# Substitutions in a nanobody against an EF-Tu-like domain

The target is the translation elongation factor EFTu-like domain-containing protein from Virgisporangium.

Target sequence: MRGDHAAIVVGVGLFKRRSQELFSIPEPAAPQSAGFRLVVSDVFVIAQRGTVVTGTVEAGVLAMGARVTIERAGRPPLTAEVAAIEMVRRTVRSAAAGDSIGLLFKGLARGEVTAGDVVRT

Starting nanobody, numbered sequentially along the chain: QVQLVESGGGSVQAGGSLRLSCAASGYTSSLNGMGWFRQAPGKEREGVAALDIRDGTAYYADSVKGRFTVSLDNAKNTVYLQMNSLKPEDTALYYCAATDDPETLLVFKEGYDYWGQGTQVTVSA

Co-folded model of the target and the binder:
């Protein structure tokens, strides 16, 4: 369980290698410089389950269950809830910059999102 | 080892139909998913359709939904792609792919370990 949380070792906390902890007593959250951003590469429809978008995370971190804004050219932005985050060979609880992912959305209707749209928080 | 052989490509006019076949041979009993990908010149290979062999769930790129249908003939270990209402932008080299990893997200080309050599589809205006 190494990518999704931390705990205390010497008055601090997580079960990772100590290299990060040499300089921190509890880990402070890093200052956020930008929220989550992903440009949609492809859109897939899964019968009776919903819409999956794919892309590479450009910035920020996204957790399962988050609500996101989808910016759409020529149409009002919409909000959607992330029901699952998928990587190539596993489901994950969060994704960060550099990851190639699929996002399954709750209740997102067919045709609401197209390639080039931007998913952000 | 699994070998995949595509067939059924060709040239048609816009609005026409083609049916691609992908015959799987070798250790096919371990396969969990099969998919179709395509690559137009100068573009990245992109997912078109995929089928979870275990539960029959089908995945379609939004650009082909309603026009293309993926299906499986278990007796022949063959996956088909029925392509109707073809458009010039469907012109590409079409690849069949397969995976034996039960956790692979079938829309990602990187999750597939076995690939065919491709069959050309050309749609004229």
């Amino acid at each position: 369980m190494r990518g999704d949380h931390a705990a205390i070792v010497v008055g601090v906390g997580l079960f990772k290698r100590r290299s990060q902890e040499l300089f921190s007593i509890p880990e402070p959250a890093a200052p956020q410089s930008a929220g989550f951003r992903l440009v949609v590469s492809d859109v897939f429809v899964i019968a009776q389950r919903g819409t999956v978008v794919t892309g590479t995370v450009e910035a920020g971190v996204l957790a399962m269950g988050a609500r996101v804004t989808i910016e759409r050219a020529g149409r009002p932005p919409l909000t959607a809830e992330v029901a699952a985050i998928e990587m190539v060979r596993r489901t994950v609880r969060s994704a960060a910059a550099g990851d190639s992912i699929g996002l399954l959305f709750k209740g997102l209707a067919r045709g609401e999102v197209t390639a080039g749209d931007v998913v952000r928080t | 080892q699994v070998q995949l052989v595509e067939s059924g490509g060709g040239s048609v006019q816009a609005g026409g139909s083609l049916r691609l076949s992908c015959a799987a041979s070798g250790y096919t009993s371990s396969l969990n998913g099969m998919g179709w990908f395509r690559q137009a010149p100068g573009k990245e290979r992109e997912g078109v359709a995929a089928l979870d062999i275990r539960d029959g769930t089908a995945y379609y790129a939004d650009s082909v939904k309603g026009r293309f249908t993926v299906s499986l003939d278990n007796a022949k270990n063959t996956v088909y792609l029925q392509m109707n209402s073809l458009k010039p932008e469907d012109t590409a080299l079409y690849y069949c792919a397969a995976t034996d990893d039960p956790e692979t997200l079938l829309v990602f080309k990187e999750g597939y370990d076995y690939w065919g050599q491709g069959t050309q589809v050309t749609v004229s205006a």

All structures and binding outcomes here are computed predictions, not measurements.

## Trial 1

Good or bad for binding: F108→L/E110→Y in the binder's CDR3?

Prediction: Bad. One aromatic ring is removed and another replaces an acid. Neither this variant nor the start has a reliable pose, so contacts cannot explain the drop. The start remains the current lead.

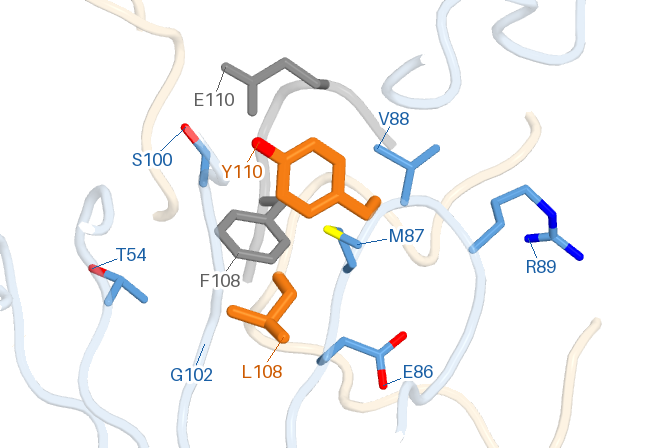
F108→L/E110→Y near target E86, M87, V88 and R89, with old side chains gray, new ones orange and target residues blue. Throughout, dashed lines are the polar contacts of just the one model drawn; only those that persist from model to model count as bonds in the text.

## Trial 2

Would Y112→E in CDR3 likely compromise the binder's hold on the target?

Prediction: Yes, it likely would. A large aromatic gives way to a negative charge, but with no dependable pose the cause is unclear.

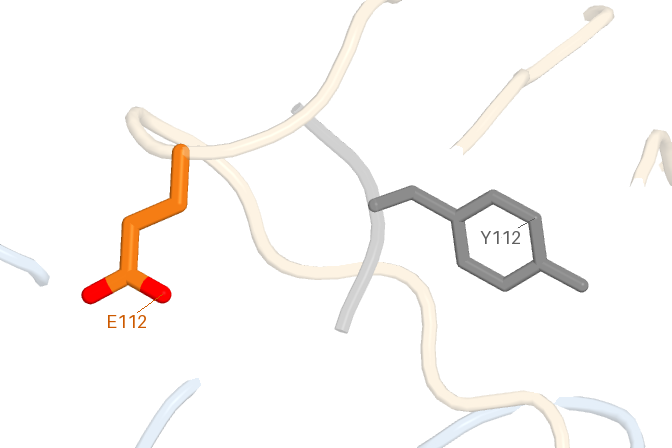
Y112→E, with the old binder laid onto the new pose and no target residue close enough to draw.

## Trial 3

Quick sanity check on D55→M/F108→Y: gain, loss, or wash?

Prediction: Loss. CDR2 trades an acid for a hydrophobic side chain, and the CDR3 ring gains a hydroxyl. The binder's placement stays uncertain.

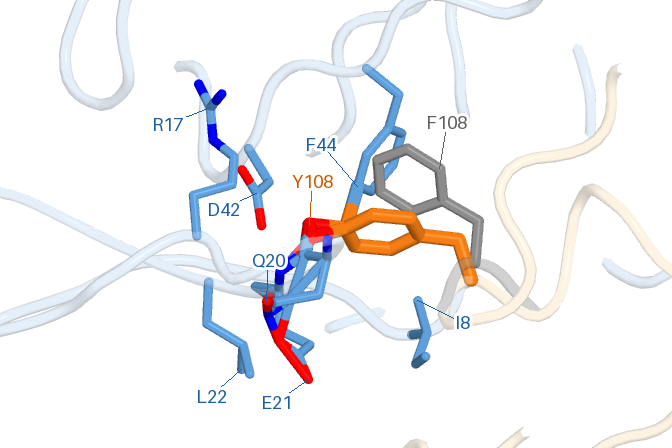
F108→Y near target R17, Q20, D42 and F44, with the old binder laid onto the new pose.

## Trial 4

Is L105→E/F108→L in CDR3 good or bad for binding?

Prediction: Bad. The loop becomes more acidic and loses a ring, without settling on the target. Both variants with L108 fare worse, though each carries a second substitution.

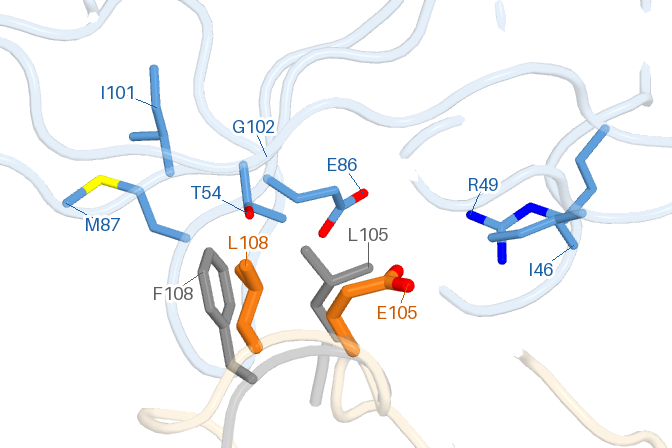
L105→E/F108→L near target R49, E86, M87 and I101.

## Trial 5

Would V107→R/F108→Y in CDR3 likely weaken the binder's hold?

Prediction: Yes, probably. A long cation and an extra hydroxyl make this hydrophobic stretch more polar, and no trustworthy pose emerges to show which matters.

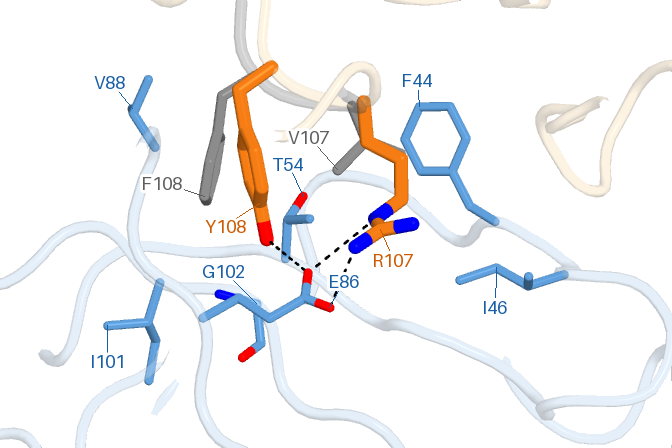
V107→R/F108→Y near target F44, I46, T54 and E86.

## Trial 6

A quick check on A58→T/L105→P: gain, loss, or wash?

Prediction: Loss. Threonine adds a branched polar group to CDR2, and proline restricts the CDR3 backbone. There is again no reliable interface to interpret.

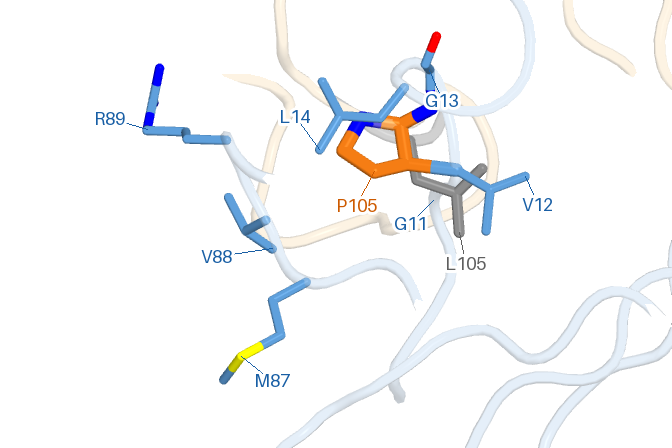
L105→P near target L14, M87 and V88, with the old binder laid onto the new pose.

## Trial 7

Good or bad for binding: E103→F in CDR3?

Prediction: Neither good nor bad. The new ring rests against target K16, but this brings no clear advantage. The start is still the current lead.

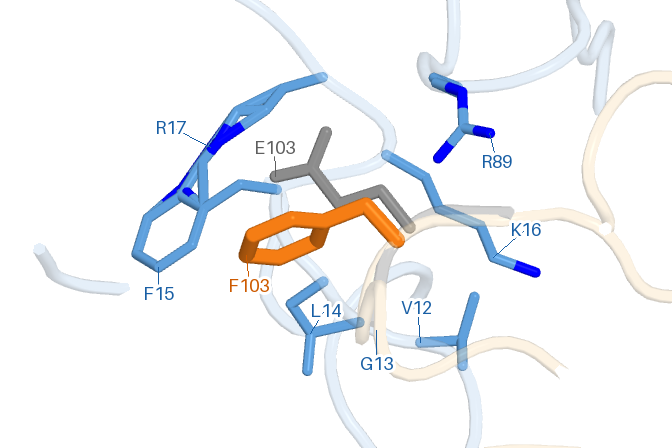
E103→F near target F15, K16 and R17, with the old binder laid onto the new pose.

## Trial 8

Would V107→Y in CDR3 likely compromise the hold on the target?

Prediction: Unlikely; the hold would probably tighten greatly. With valine there was no reliable pose. Tyrosine lies against target F44, I46, V52, T54 and G102 and hydrogen-bonds to target E86.

It plausibly anchors the loop by covering a largely hydrophobic strand surface that valine is too short to span, while offering a hydroxyl to the neighboring acid. This variant becomes the current lead.

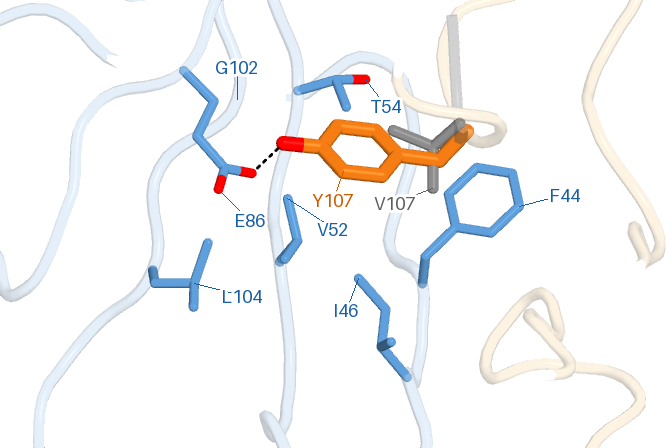
V107→Y among target F44, I46, V52, T54, E86 and G102.

## Trial 9

Quick sanity check on Y107→K in CDR3: gain, loss, or wash?

Prediction: A large loss. The pose becomes unreliable once tyrosine's packing and its bond to target E86 are removed. Lysine could in principle pair with that acid, but a flexible, charged chain probably suits target F44, I46 and V52 poorly. Y107 stays.

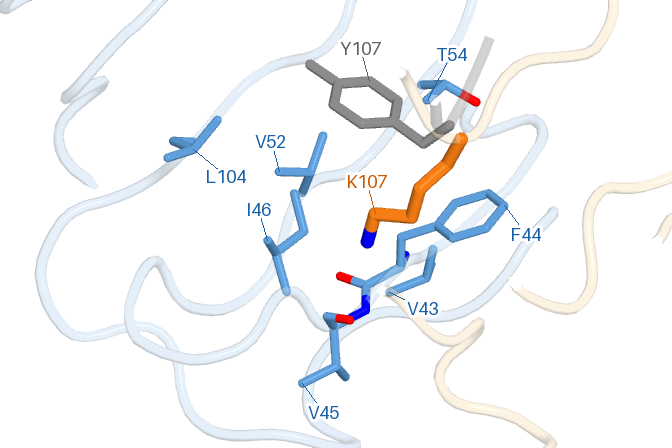
Y107→K near target F44, I46, V52 and T54, with the variant laid onto the earlier pose.

## Trial 10

Is E103→N/G111→L in CDR3 good or bad for binding?

Prediction: Very bad. In the current lead, binder E103 lies against target R89, and binder G111 only grazes target V88 and R89. The variant has no dependable pose. Removing an acid beside the arginine may hurt, but the two effects cannot be separated.

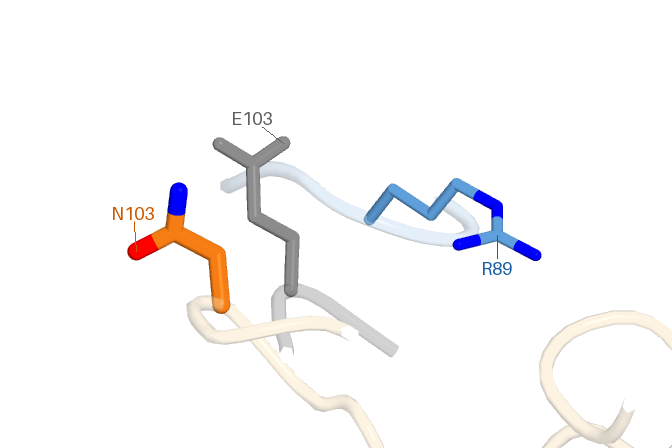
E103→N beside target R89.

## Trial 11

Would F108→W/G111→L in CDR3 likely loosen the binder's hold?

Prediction: Unlikely; it would probably tighten. Binder F108 touched target E86, M87, V88 and I101. Tryptophan keeps the last three, adds S100 and hydrogen-bonds to the M87 backbone, presumably through the ring NH that phenylalanine lacks. Binder L111 packs against target R89, which glycine hardly reached.

Elsewhere, binder A61 now contacts target F44, binder Y107 packs against target E86, and the binder's E110 backbone bonds to target R89. Three binder-to-target links disappear: the D62–R110 salt bridge, the T104–R89 hydrogen bond and the L105–V88 backbone bond.

Both substitutions enter the current lead and share the credit. Leucine is evidently tolerated at 111, which casts suspicion on E103→N in trial 10.

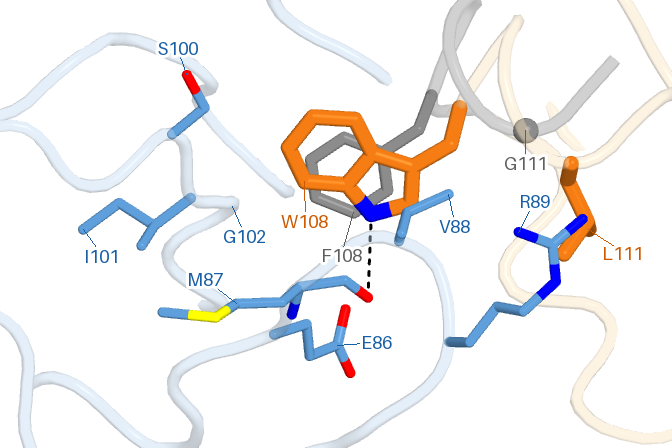
F108→W/G111→L near target M87, V88, R89, S100 and I101.

## Trial 12

A quick check on E103→Y/Y107→F in CDR3: gain, loss, or wash?

Prediction: A large loss. No convincing pose survives. The binder gives up both the acid next to target R89 and the hydroxyl suited to bonding with target E86. Either could be responsible.

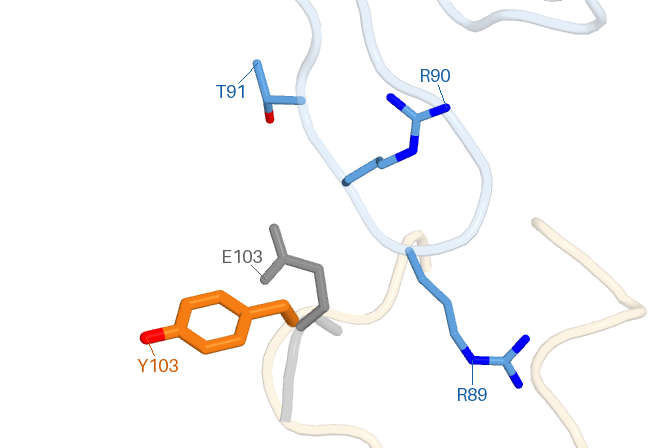
E103→Y near target R89, R90 and T91, with the variant laid onto the earlier pose.

## Trial 13

Good or bad for binding: A58→Y in CDR2 with W108→N in CDR3?

Prediction: Very bad. The placement becomes uncertain. Asparagine can donate a hydrogen bond, but is probably too small to replace tryptophan across target M87, V88, S100 and I101. Tyrosine may also disturb the backbone bond between binder position 58 and target A47.

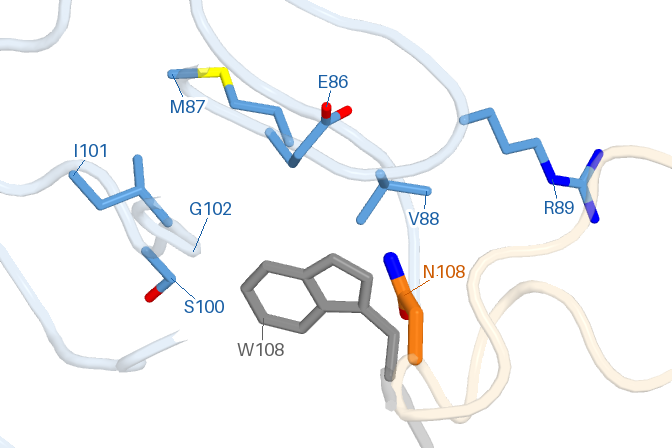
W108→N near target M87, V88, S100 and I101.

## Trial 14

Would T57→W/A58→P in CDR2 likely compromise the binder's hold?

Prediction: Yes, likely severely. Binder T57 only brushed target I46 and A47, whereas tryptophan packs against A47 and Q48. However, binder P58 loses alanine's backbone bond to target A47 and makes only faint contact with V45, I46 and A47. Proline is rigid and has no backbone NH, so it may spoil the pairing by more than the added packing repays.

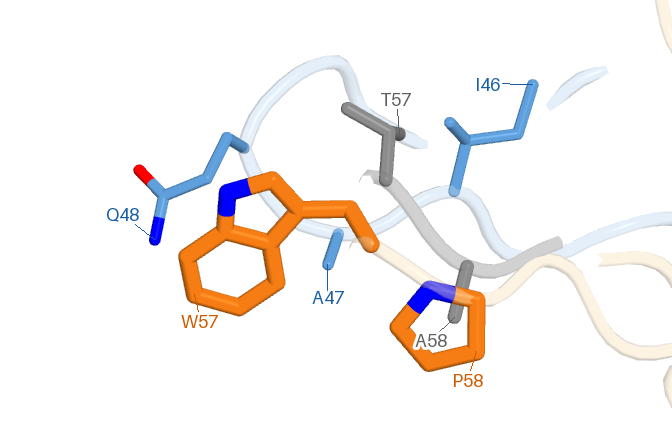
T57→W/A58→P beside target I46, A47 and Q48.

## Trial 15

Quick sanity check on T57→G/Y59→F in CDR2: gain, loss, or wash?

Prediction: A large loss. Glycine gives up threonine's light touch on target I46 and A47, and binder K65 leaves target R110. Binder F59 packs against target I46 just as tyrosine did. These modest changes do not readily explain so large a drop.

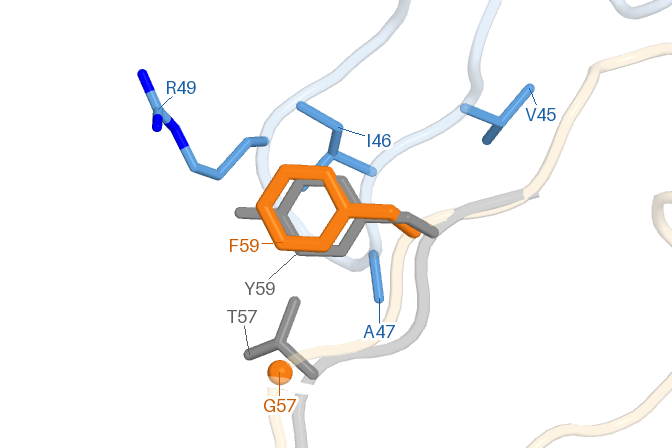
T57→G/Y59→F near target V45, I46, A47 and R49.

## Trial 16

Is Y59→F in CDR2 with D101→W in CDR3 good or bad for binding?

Prediction: Very bad. Binder F59 keeps its contact with target I46. Binder W101 still touches target R89 but cannot form aspartate's salt bridge, a plausible cost. Binder Y107 also loses packing against target E86 and G102, and binder W108 against target S100.

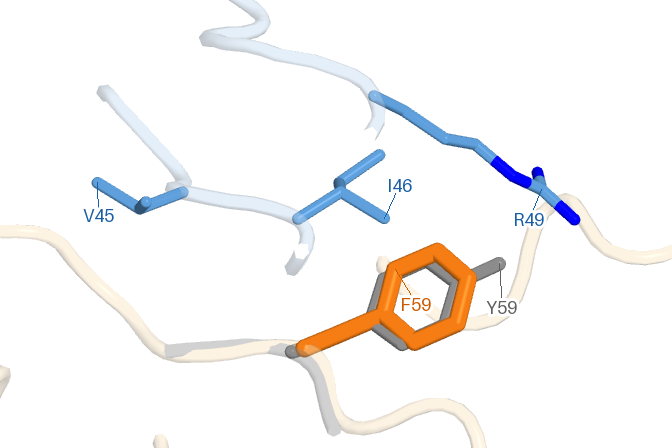
Y59→F near target V45, I46 and R49.

## Trial 17

Would Y59→F in CDR2 with L111→A in CDR3 likely weaken the hold?

Prediction: Yes, probably by a wide margin. Binder F59 still meets target I46, but alanine only skims target V88 and R89, where leucine packed against R89. Binder T104 and L105 gain bonds to the target's V88 backbone, while binder E103 leaves target R89 and binder Y107 loses packing against target E86 and G102.

All three variants with F59 fare far worse. The missing hydroxyl may matter, although the contacts do not show why and Y59→F is never tested alone.

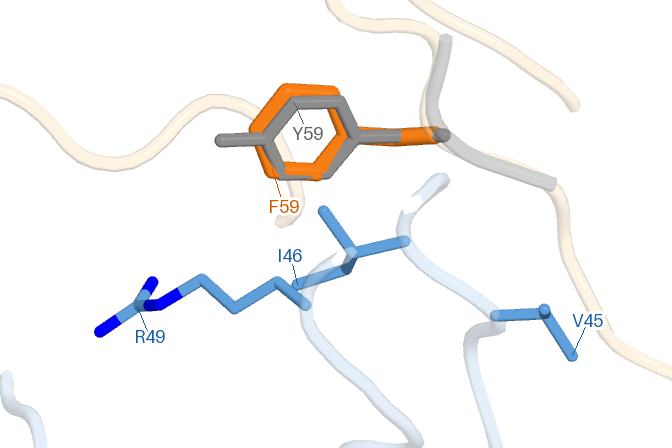
Y59→F beside target V45, I46 and R49.

## Trial 18

A quick check on A58→L in CDR2 with L105→H in CDR3: gain, loss, or wash?

Prediction: Gain. Binder L58 preserves the backbone bond to target A47. Binder L105 packed only against target E86; histidine also reaches R90 and T91 and hydrogen-bonds to T91 and the M87 backbone. Binder Y107 loses packing against target E86 and G102 but keeps its hydrogen bond.

A ring that can both pack and bond plausibly suits this polar patch, though histidine's share is not isolated. Both substitutions are kept.

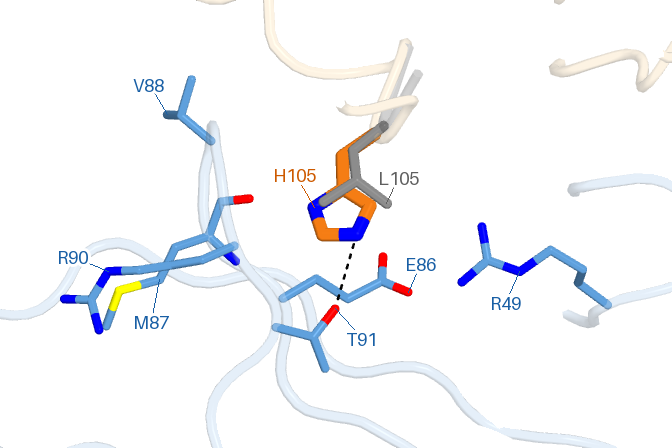
L105→H near target E86, M87, R90 and T91.

## What the predictions favor

The best design carries A58→L/L105→H/V107→Y/F108→W/G111→L. It has a confidently modelled interface and is predicted to bind far better than the start.

Final sequence: QVQLVESGGGSVQAGGSLRLSCAASGYTSSLNGMGWFRQAPGKEREGVAALDIRDGTLYYADSVKGRFTVSLDNAKNTVYLQMNSLKPEDTALYYCAATDDPETHLYWKELYDYWGQGTQVTVSA

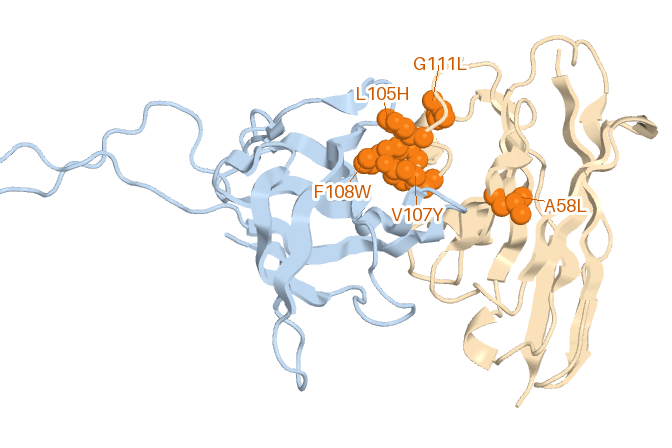
The final complex, with the target pale blue, the binder pale orange and side chains that differ from the start as orange spheres.

The predictions favor a CDR3 whose rings both pack and hydrogen-bond. The clearest case is tyrosine at 107, covering target F44, I46, V52 and T54 and bonding to E86. With less direct evidence, they favor tryptophan at 108 over target M87, V88, S100 and I101, and histidine at 105 beside target E86, R90 and T91. Around target R89, they favor acids at binder 101 and 103 and leucine at 111.

CDR2 and the adjoining framework supply backbone pairing: binder L58, Y60 and D62 bond to target A47, V45 and V43, respectively, while binder Y59 rests against target I46.

The predictions argue most directly against lysine at binder 107. Paired substitutions also counsel against removing the hydroxyl at 59 or 107, shrinking 108 or 111, placing proline at 58, or stripping the acids beside target R89.